How do you get a small protein to grip a site built mostly from beta strands, where greasy side chains lie interspersed with charged and polar ones? A binder has to cover the hydrocarbon without stranding a polar group away from water. Here the target was a DUF1934 domain-containing protein from Erysipelotrichaceae, and the binder was an 89-residue minibinder.

Target sequence: MVCRNLEMNVPGSFLLSIMMAEMRVHVKFTQYDLLENRSSVIADGNGILSGSRLMYLEKENPSAKNEILFEEGRIVLKRMADVSSETELLEGKPGMAKVTSPYGEMYLETSLERFSCSEEVWEAVYRILSDGEPVVYQRLVWEISPSEDDLHAGKQNMD

Starting binder: MRRRIRVKVRVKELSDNPEFRERVEELADLVIDALEEFLDEDEYIVEFAYDPFTRIILIFLIDESGERRYVGYLLANGTLKLSVSLEAQ

This is the structural model for those sequences.
Amino acid sequence: MVCRNLEMNVPGSFLLSIMMAEMRVHVKFTQYDLLENRSSVIADGNGILSGSRLMYLEKENPSAKNEILFEEGRIVLKRMADVSSETELLEGKPGMAKVTSPYGEMYLETSLERFSCSEEVWEAVYRILSDGEPVVYQRLVWEISPSEDDLHAGKQNMD
Amino acid sequence: MRRRIRVKVRVKELSDNPEFRERVEELADLVIDALEEFLDEDEYIVEFAYDPFTRIILIFLIDESGERRYVGYLLANGTLKLSVSLEAQ
Repeated sequence: MVCRNLEMNVPGSFLLSIMMAEMRVHVKFTQYDLLENRSSVIADGNGILSGSRLMYLEKENPSAKNEILFEEGRIVLKRMADVSSETELLEGKPGMAKVTSPYGEMYLETSLERFSCSEEVWEAVYRILSDGEPVVYQRLVWEISPSEDDLHAGKQNMD
Repeated sequence: MRRRIRVKVRVKELSDNPEFRERVEELADLVIDALEEFLDEDEYIVEFAYDPFTRIILIFLIDESGERRYVGYLLANGTLKLSVSLEAQ
């Protein structure tokens, strides 16, 4: 899948609920710290891809759900856990990260340096700023492949 | 001389990692030292919650009654900021 949404022209029925075709995938999500030159695998398991939206659970904290919207010029990184966050990355202009806890919200400016996507790999390189100074500089890489269940289903002879 | 306060560490949103656990234990002591004048109990749990997208660690303090309070955050560059309100929420 490319990073474009698949459009379905089914008028009427989409006014109440819009469901994109969901595909089961394997996701390996690697975080690279570009200031310290380190990496961590945050997710390596099953996920769901629906158009430009990717959903999966974190490897070491499976109660933490990640939801990635990867559109041209706009990337949204949503994390749903006890401490939730929503990070918006925008091409050519500042974005915003919101980190939410039961006791408050914190906002930091984001700066998207570059991004790319293909059917197999999504990538974003960005900074997080505090008082105008970069405190995070990282590269996020999602390696996305069809799950074995979908591969077996797709190889069956559908007459 | 600082009164001895027992510090226990809880890391939420990250697995037990011996290397990370060692680092956060030093950080937990730092948090307790910084808040010492506002603390009147003998034992606290310092809880860290990590967000990989922003690399921010939120820091909570749990007292002996089990009350959980947000006390600050840690940025990826090591900057620790304490949001000082130790009143019950």

All structures and binding outcomes below were predicted, and none was checked by experiment. Each trial mutated the baseline, meaning the best binder up to that point, and was compared with it.

In trial 1, grafting p.Thr54Val, p.Arg68Gln and p.Tyr73Phe onto the starting baseline loosened its predicted grip on the target. In the loop between the binder's second and third strands, Val54 kept threonine's contact with target Val99 and added Ile128. On the fourth strand, Phe73 lay against target Met106 as tyrosine had, and neither side chain at 68 made a lasting contact. Binder Arg55 gained a hydrogen bond to target Gln31. These contacts did not explain the decline, and no single mutation could be blamed.

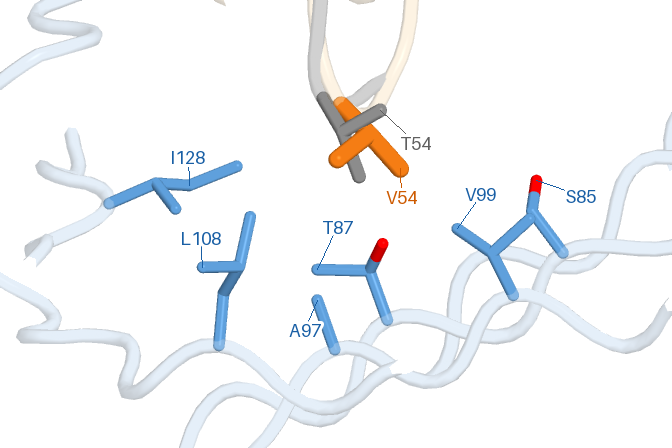
The p.Thr54Val site near target Val99 and Ile128, with the old side chain gray, the new one orange and target residues blue. The close-ups each come from a single predicted structure, whose polar contacts are dashed; only those that persist from model to model count as bonds in the text.

In trial 2, p.Asp51Arg likely disfavored complex formation, and strongly. Asp51, on the binder's second strand, had hydrogen-bonded to target Ser85, whereas the variant could not be placed reliably on the target. A long, positive side chain was plausibly a poor fit so close to target Arg79.

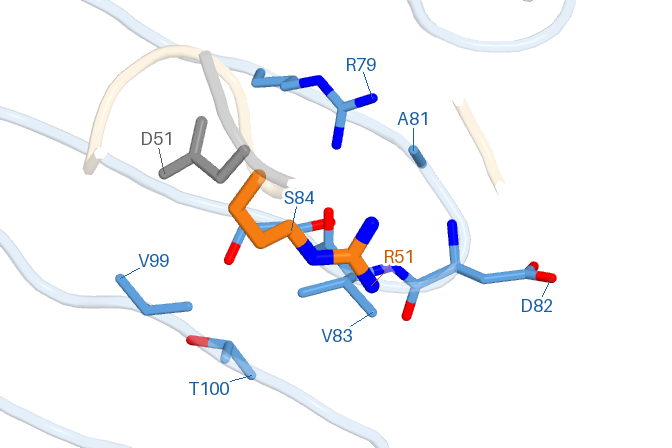
p.Asp51Arg laid onto the earlier pose, with target Arg79, Asp82 and Val83.

Predicted affinity increased in trial 3, following p.Glu13Gly, p.Phe53Glu and p.Ile56Val. Gly13 gave up a loop glutamate's contacts with target Asn61 and Arg79. Phe53, also in a loop, had nestled among target Phe29, Asn66, Ile68, Leu77, Arg79 and Leu140. Glu53 kept Leu77 and a backbone hydrogen bond to Gln138, lost the one to Tyr126, and bonded to Ser85. Val56, on the third strand, held on to target Val99 and Met106 but not Leu108.

Elsewhere, binder Arg68 engaged target Tyr103 and binder Tyr70 reached Gly104, while binder Lys12 lost its salt bridge and Tyr50 its hydrogen bonds. The binder may have settled differently, but the gain could not be assigned to one mutation. All three entered the baseline.

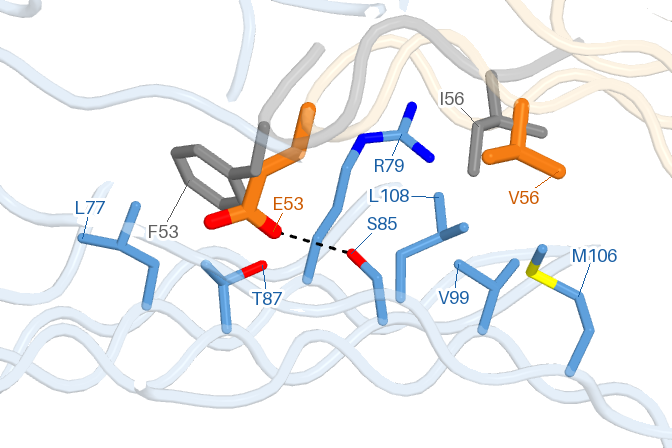
p.Phe53Glu and p.Ile56Val, with target Leu77, Arg79, Ser85, Val99 and Met106.

One would expect the p.Leu58Val variant of trial 4 to bind far more weakly than the baseline. Leu58, on the third strand, had rested against target Val83 and Val99, and with valine no convincing complex emerged. The shorter side chain, branched close to the backbone, may have been unable to span that gap.

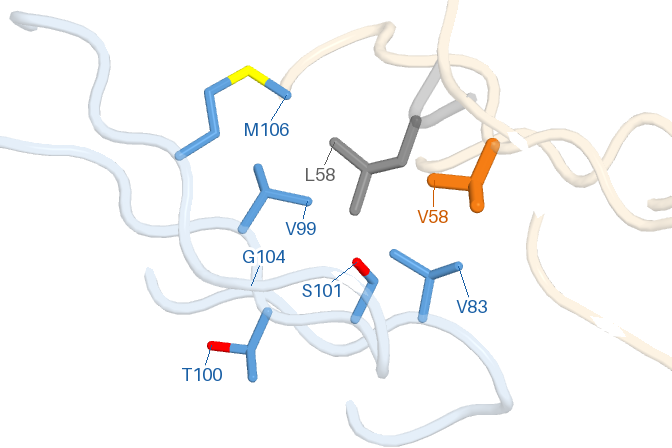
p.Leu58Val, with target Val83, Val99 and Thr100.

As a result of p.Leu58Met in trial 5, predicted affinity was gained. Met58 retained both target valines and extended to Thr100 and Glu105, while binder Phe60 picked up target Val83. Taken with the valine result, this suggested that the position rewarded reach, which methionine's long, flexible chain could supply. Met58 was carried forward.

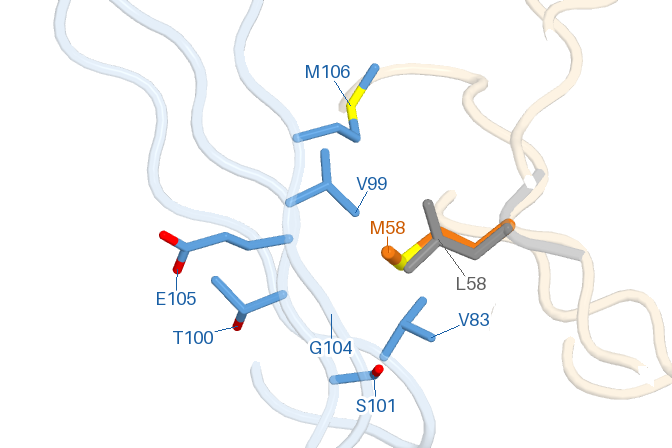
p.Leu58Met, with target Val83, Val99, Thr100 and Glu105.

Introducing p.Tyr70Leu in trial 6 weakened the modelled grip. Leu70, on the fourth strand, touched target Tyr103 and Gly104 just as tyrosine had, and binder Glu53 even gained a hydrogen bond to target Thr87. The partners alone did not account for the loss, although a flat ring might cover a tyrosine and an exposed glycine backbone better than a branched chain.

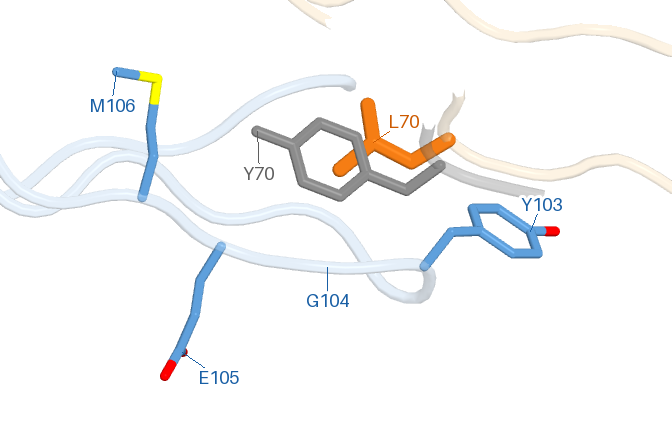
p.Tyr70Leu, with target Tyr103 and Gly104.

In trial 7, p.Tyr73Glu likely worked heavily against complex formation. Tyr73 had leaned on target Met106, and the glutamate variant found no dependable binding arrangement. Replacing a broad ring with a carboxylate probably removed nonpolar cover and put a charge beside a side chain that could not compensate it.

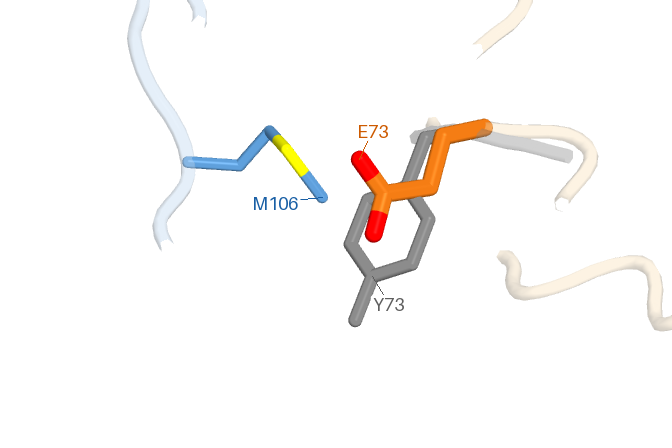
p.Tyr73Glu laid onto the earlier pose, with target Met106.

Computed affinity rose with p.Pro52Gln in trial 8. This loop proline had touched target Arg79 and bonded to Gln31 through its backbone. Gln52 kept Arg79, added Ile42 and offered Gln31 a side-chain hydrogen bond. Binder Glu53 gained a bond to target Thr87 but lost contact with Arg79, and binder Ala49 left target Val83. Glutamine's amide on a short hydrocarbon stem seemed to suit this mixed patch, and it joined the baseline.

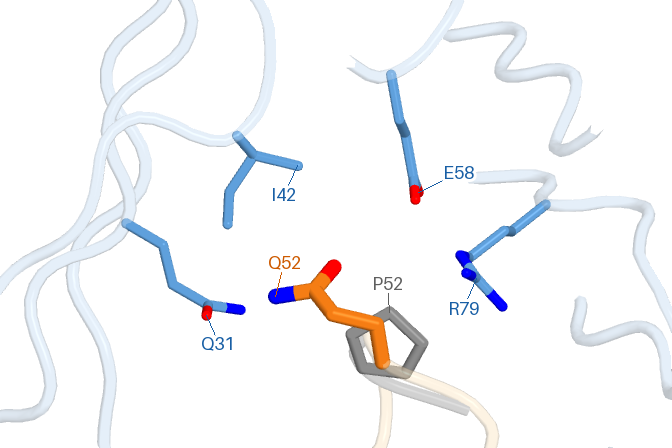
p.Pro52Gln, with target Gln31, Ile42 and Arg79.

The p.Leu75Val variant of trial 9 would be expected to bind more weakly. On the fourth strand, both leucine and valine contacted target Leu108 and Val135. With the partners unchanged, the cause was unclear, though the smaller side chain may have filled the space less snugly.

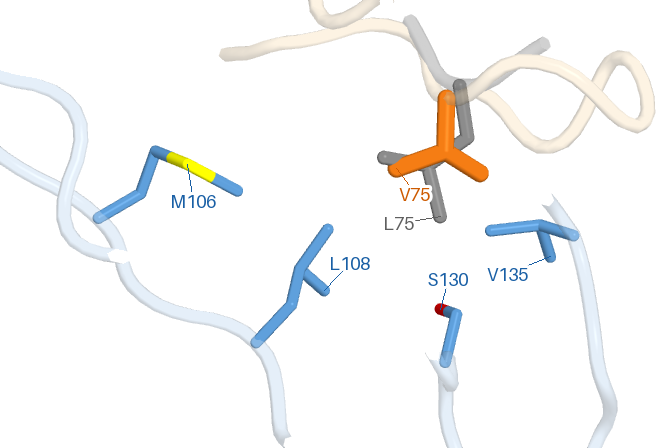
p.Leu75Val, with target Leu108 and Val135.

With p.Tyr70Phe in trial 10, essentially no predicted affinity was gained or lost. Phe70 preserved the contacts with target Tyr103 and Gly104 and added Met106. Since leucine had fared worse, the ring appeared to matter more than the hydroxyl. The baseline kept Tyr70.

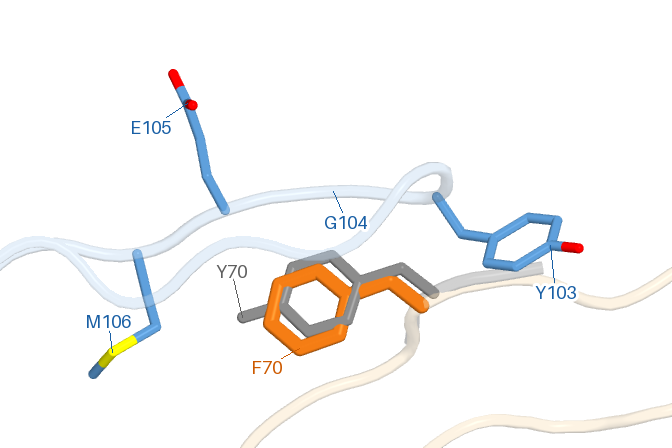
p.Tyr70Phe, with target Tyr103, Gly104 and Met106.

Grafting p.Lys12Leu, p.Asp51Thr and p.Tyr73Leu onto the baseline in trial 11 greatly loosened its predicted hold. Lys12, on the first strand, had touched target Asp82, and binder Tyr73 had covered Met106. Binder Asp51 by then had a salt bridge to target Arg79 as well as its bond to Ser85. The variant yielded no trustworthy complex. Losing the aspartate's charge was a reasonable suspect, given trial 2, but either of the other mutations could have contributed.

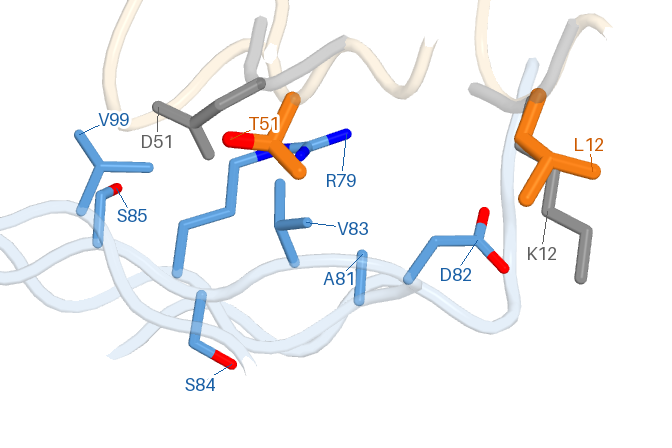
p.Asp51Thr and p.Lys12Leu laid onto the earlier pose, with target Arg79, Asp82 and Ser85.

In trial 12, p.Asn77Tyr likely made complex formation much less favorable. Asn77, in the loop after the fourth strand, had sat against target Val135, and with tyrosine the binder's position became uncertain. The ring may have been too bulky, or the loop may have needed a backbone shape that asparagine adopts more readily.

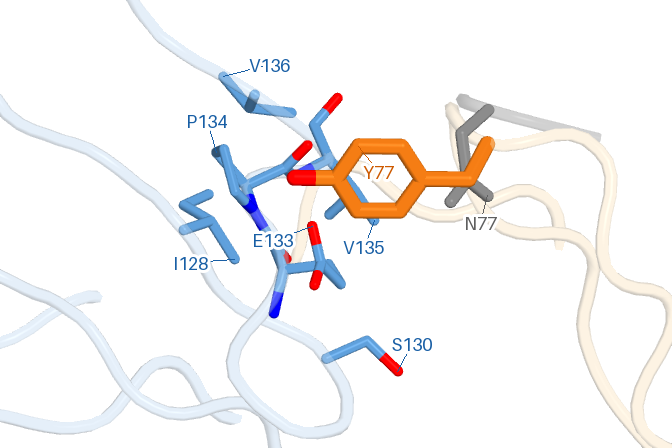
p.Asn77Tyr laid onto the earlier pose, with target Ile128, Ser130 and Val135.

Predicted affinity was roughly maintained after p.Arg55Lys in trial 13. Arg55, on the third strand, had contacted target Val136 and formed a salt bridge with Asp33. Lys55 kept Val136 but traded Asp33 for a hydrogen bond to Gln31. Either long, basic side chain apparently could find a polar partner here, so that salt bridge looked replaceable. Arg55 stayed.

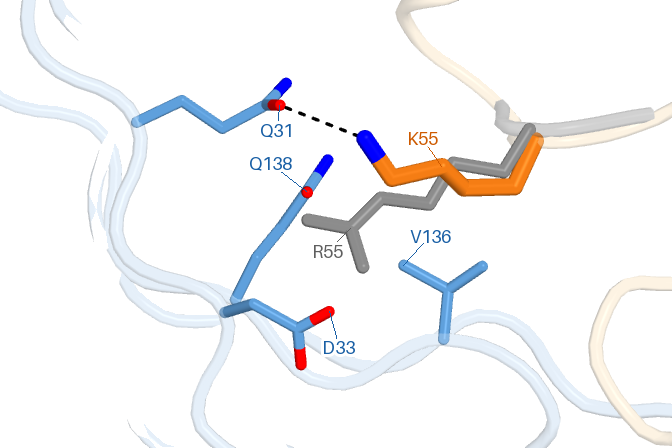
p.Arg55Lys, with target Gln31, Asp33 and Val136.

One would expect the p.Phe60Ala variant of trial 14 to bind much less tightly. From the third strand, Phe60 had bridged target Val83, Ser101 and Tyr103, whereas alanine made no persistent contact. Binder Met58 also exchanged target Thr100 and Glu105 for Met106, and binder Asp51 picked up Val83. The ring probably both filled space and helped position the neighboring methionine.

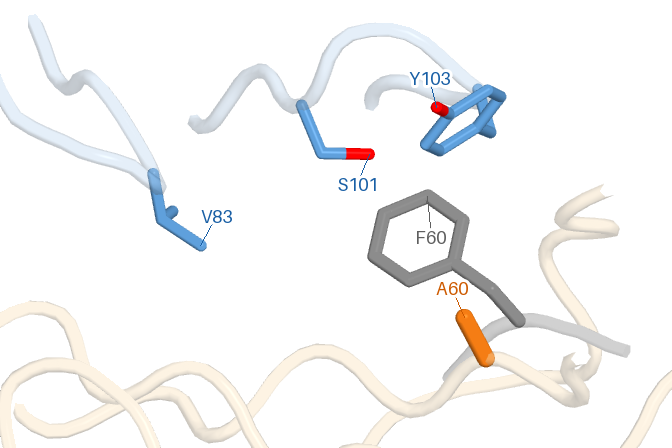
p.Phe60Ala, with target Val83, Ser101 and Tyr103.

In trial 15, p.Glu53Leu brought a gain in predicted affinity. Glu53 had touched target Leu77 and hydrogen-bonded to Thr87. Leu53 instead met Phe29 and Arg79, keeping the backbone bond to Gln138. Binder Glu19, in the first helix, gained a salt bridge to target Arg38, and binder Ala49 returned to Val83, although binder Leu75 lost Leu108. This largely nonpolar pocket probably accommodated leucine more easily than a charge, so glutamate need not have been the helpful part of trial 3. Leu53 was kept.

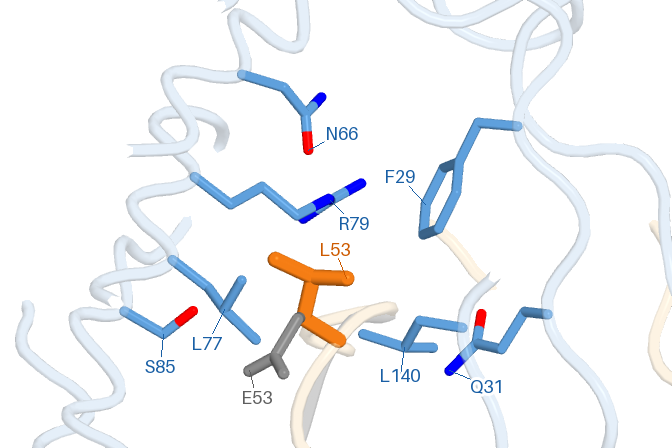
p.Glu53Leu, with target Phe29, Leu77 and Arg79.

That variant was the best overall, with a confidently modelled interface and far better predicted binding than the start. Its net mutations were p.Glu13Gly, p.Pro52Gln, p.Phe53Leu, p.Ile56Val and p.Leu58Met.

Final binder: MRRRIRVKVRVKGLSDNPEFRERVEELADLVIDALEEFLDEDEYIVEFAYDQLTRVIMIFLIDESGERRYVGYLLANGTLKLSVSLEAQ

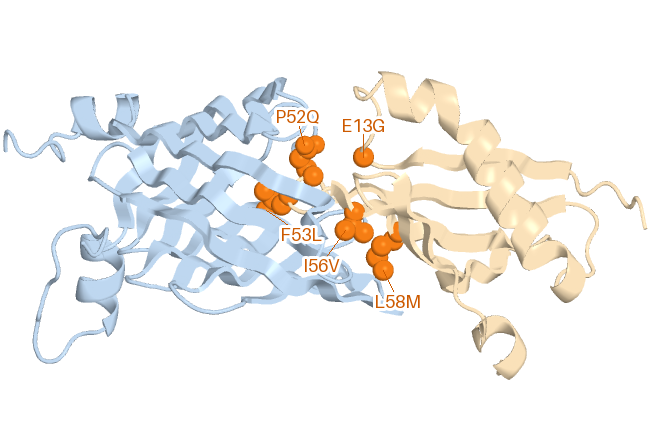
The whole final complex, with the target pale blue, the binder pale orange and side chains that differ from the start as orange spheres.

For this target, the predictions favored a nonpolar face with well-placed polar partners beside it. Target Val83, Val99 and Tyr103 were best covered by a long, flexible methionine at binder position 58 and aromatic rings at 60 and 70. Binder Tyr73 suited target Met106, and binder Leu75 and Asn77 suited the area around Val135. Along the binder's 51–55 stretch, the preferences were aspartate at 51 for target Arg79 and Ser85, glutamine at 52 for Gln31, leucine over glutamate at 53 near Phe29, and either arginine or lysine at 55. The changes to avoid were shortening 58, 60 or 75, removing the ring at 70, reversing the charge at 51, placing an acid at 73 and putting a bulky ring at 77.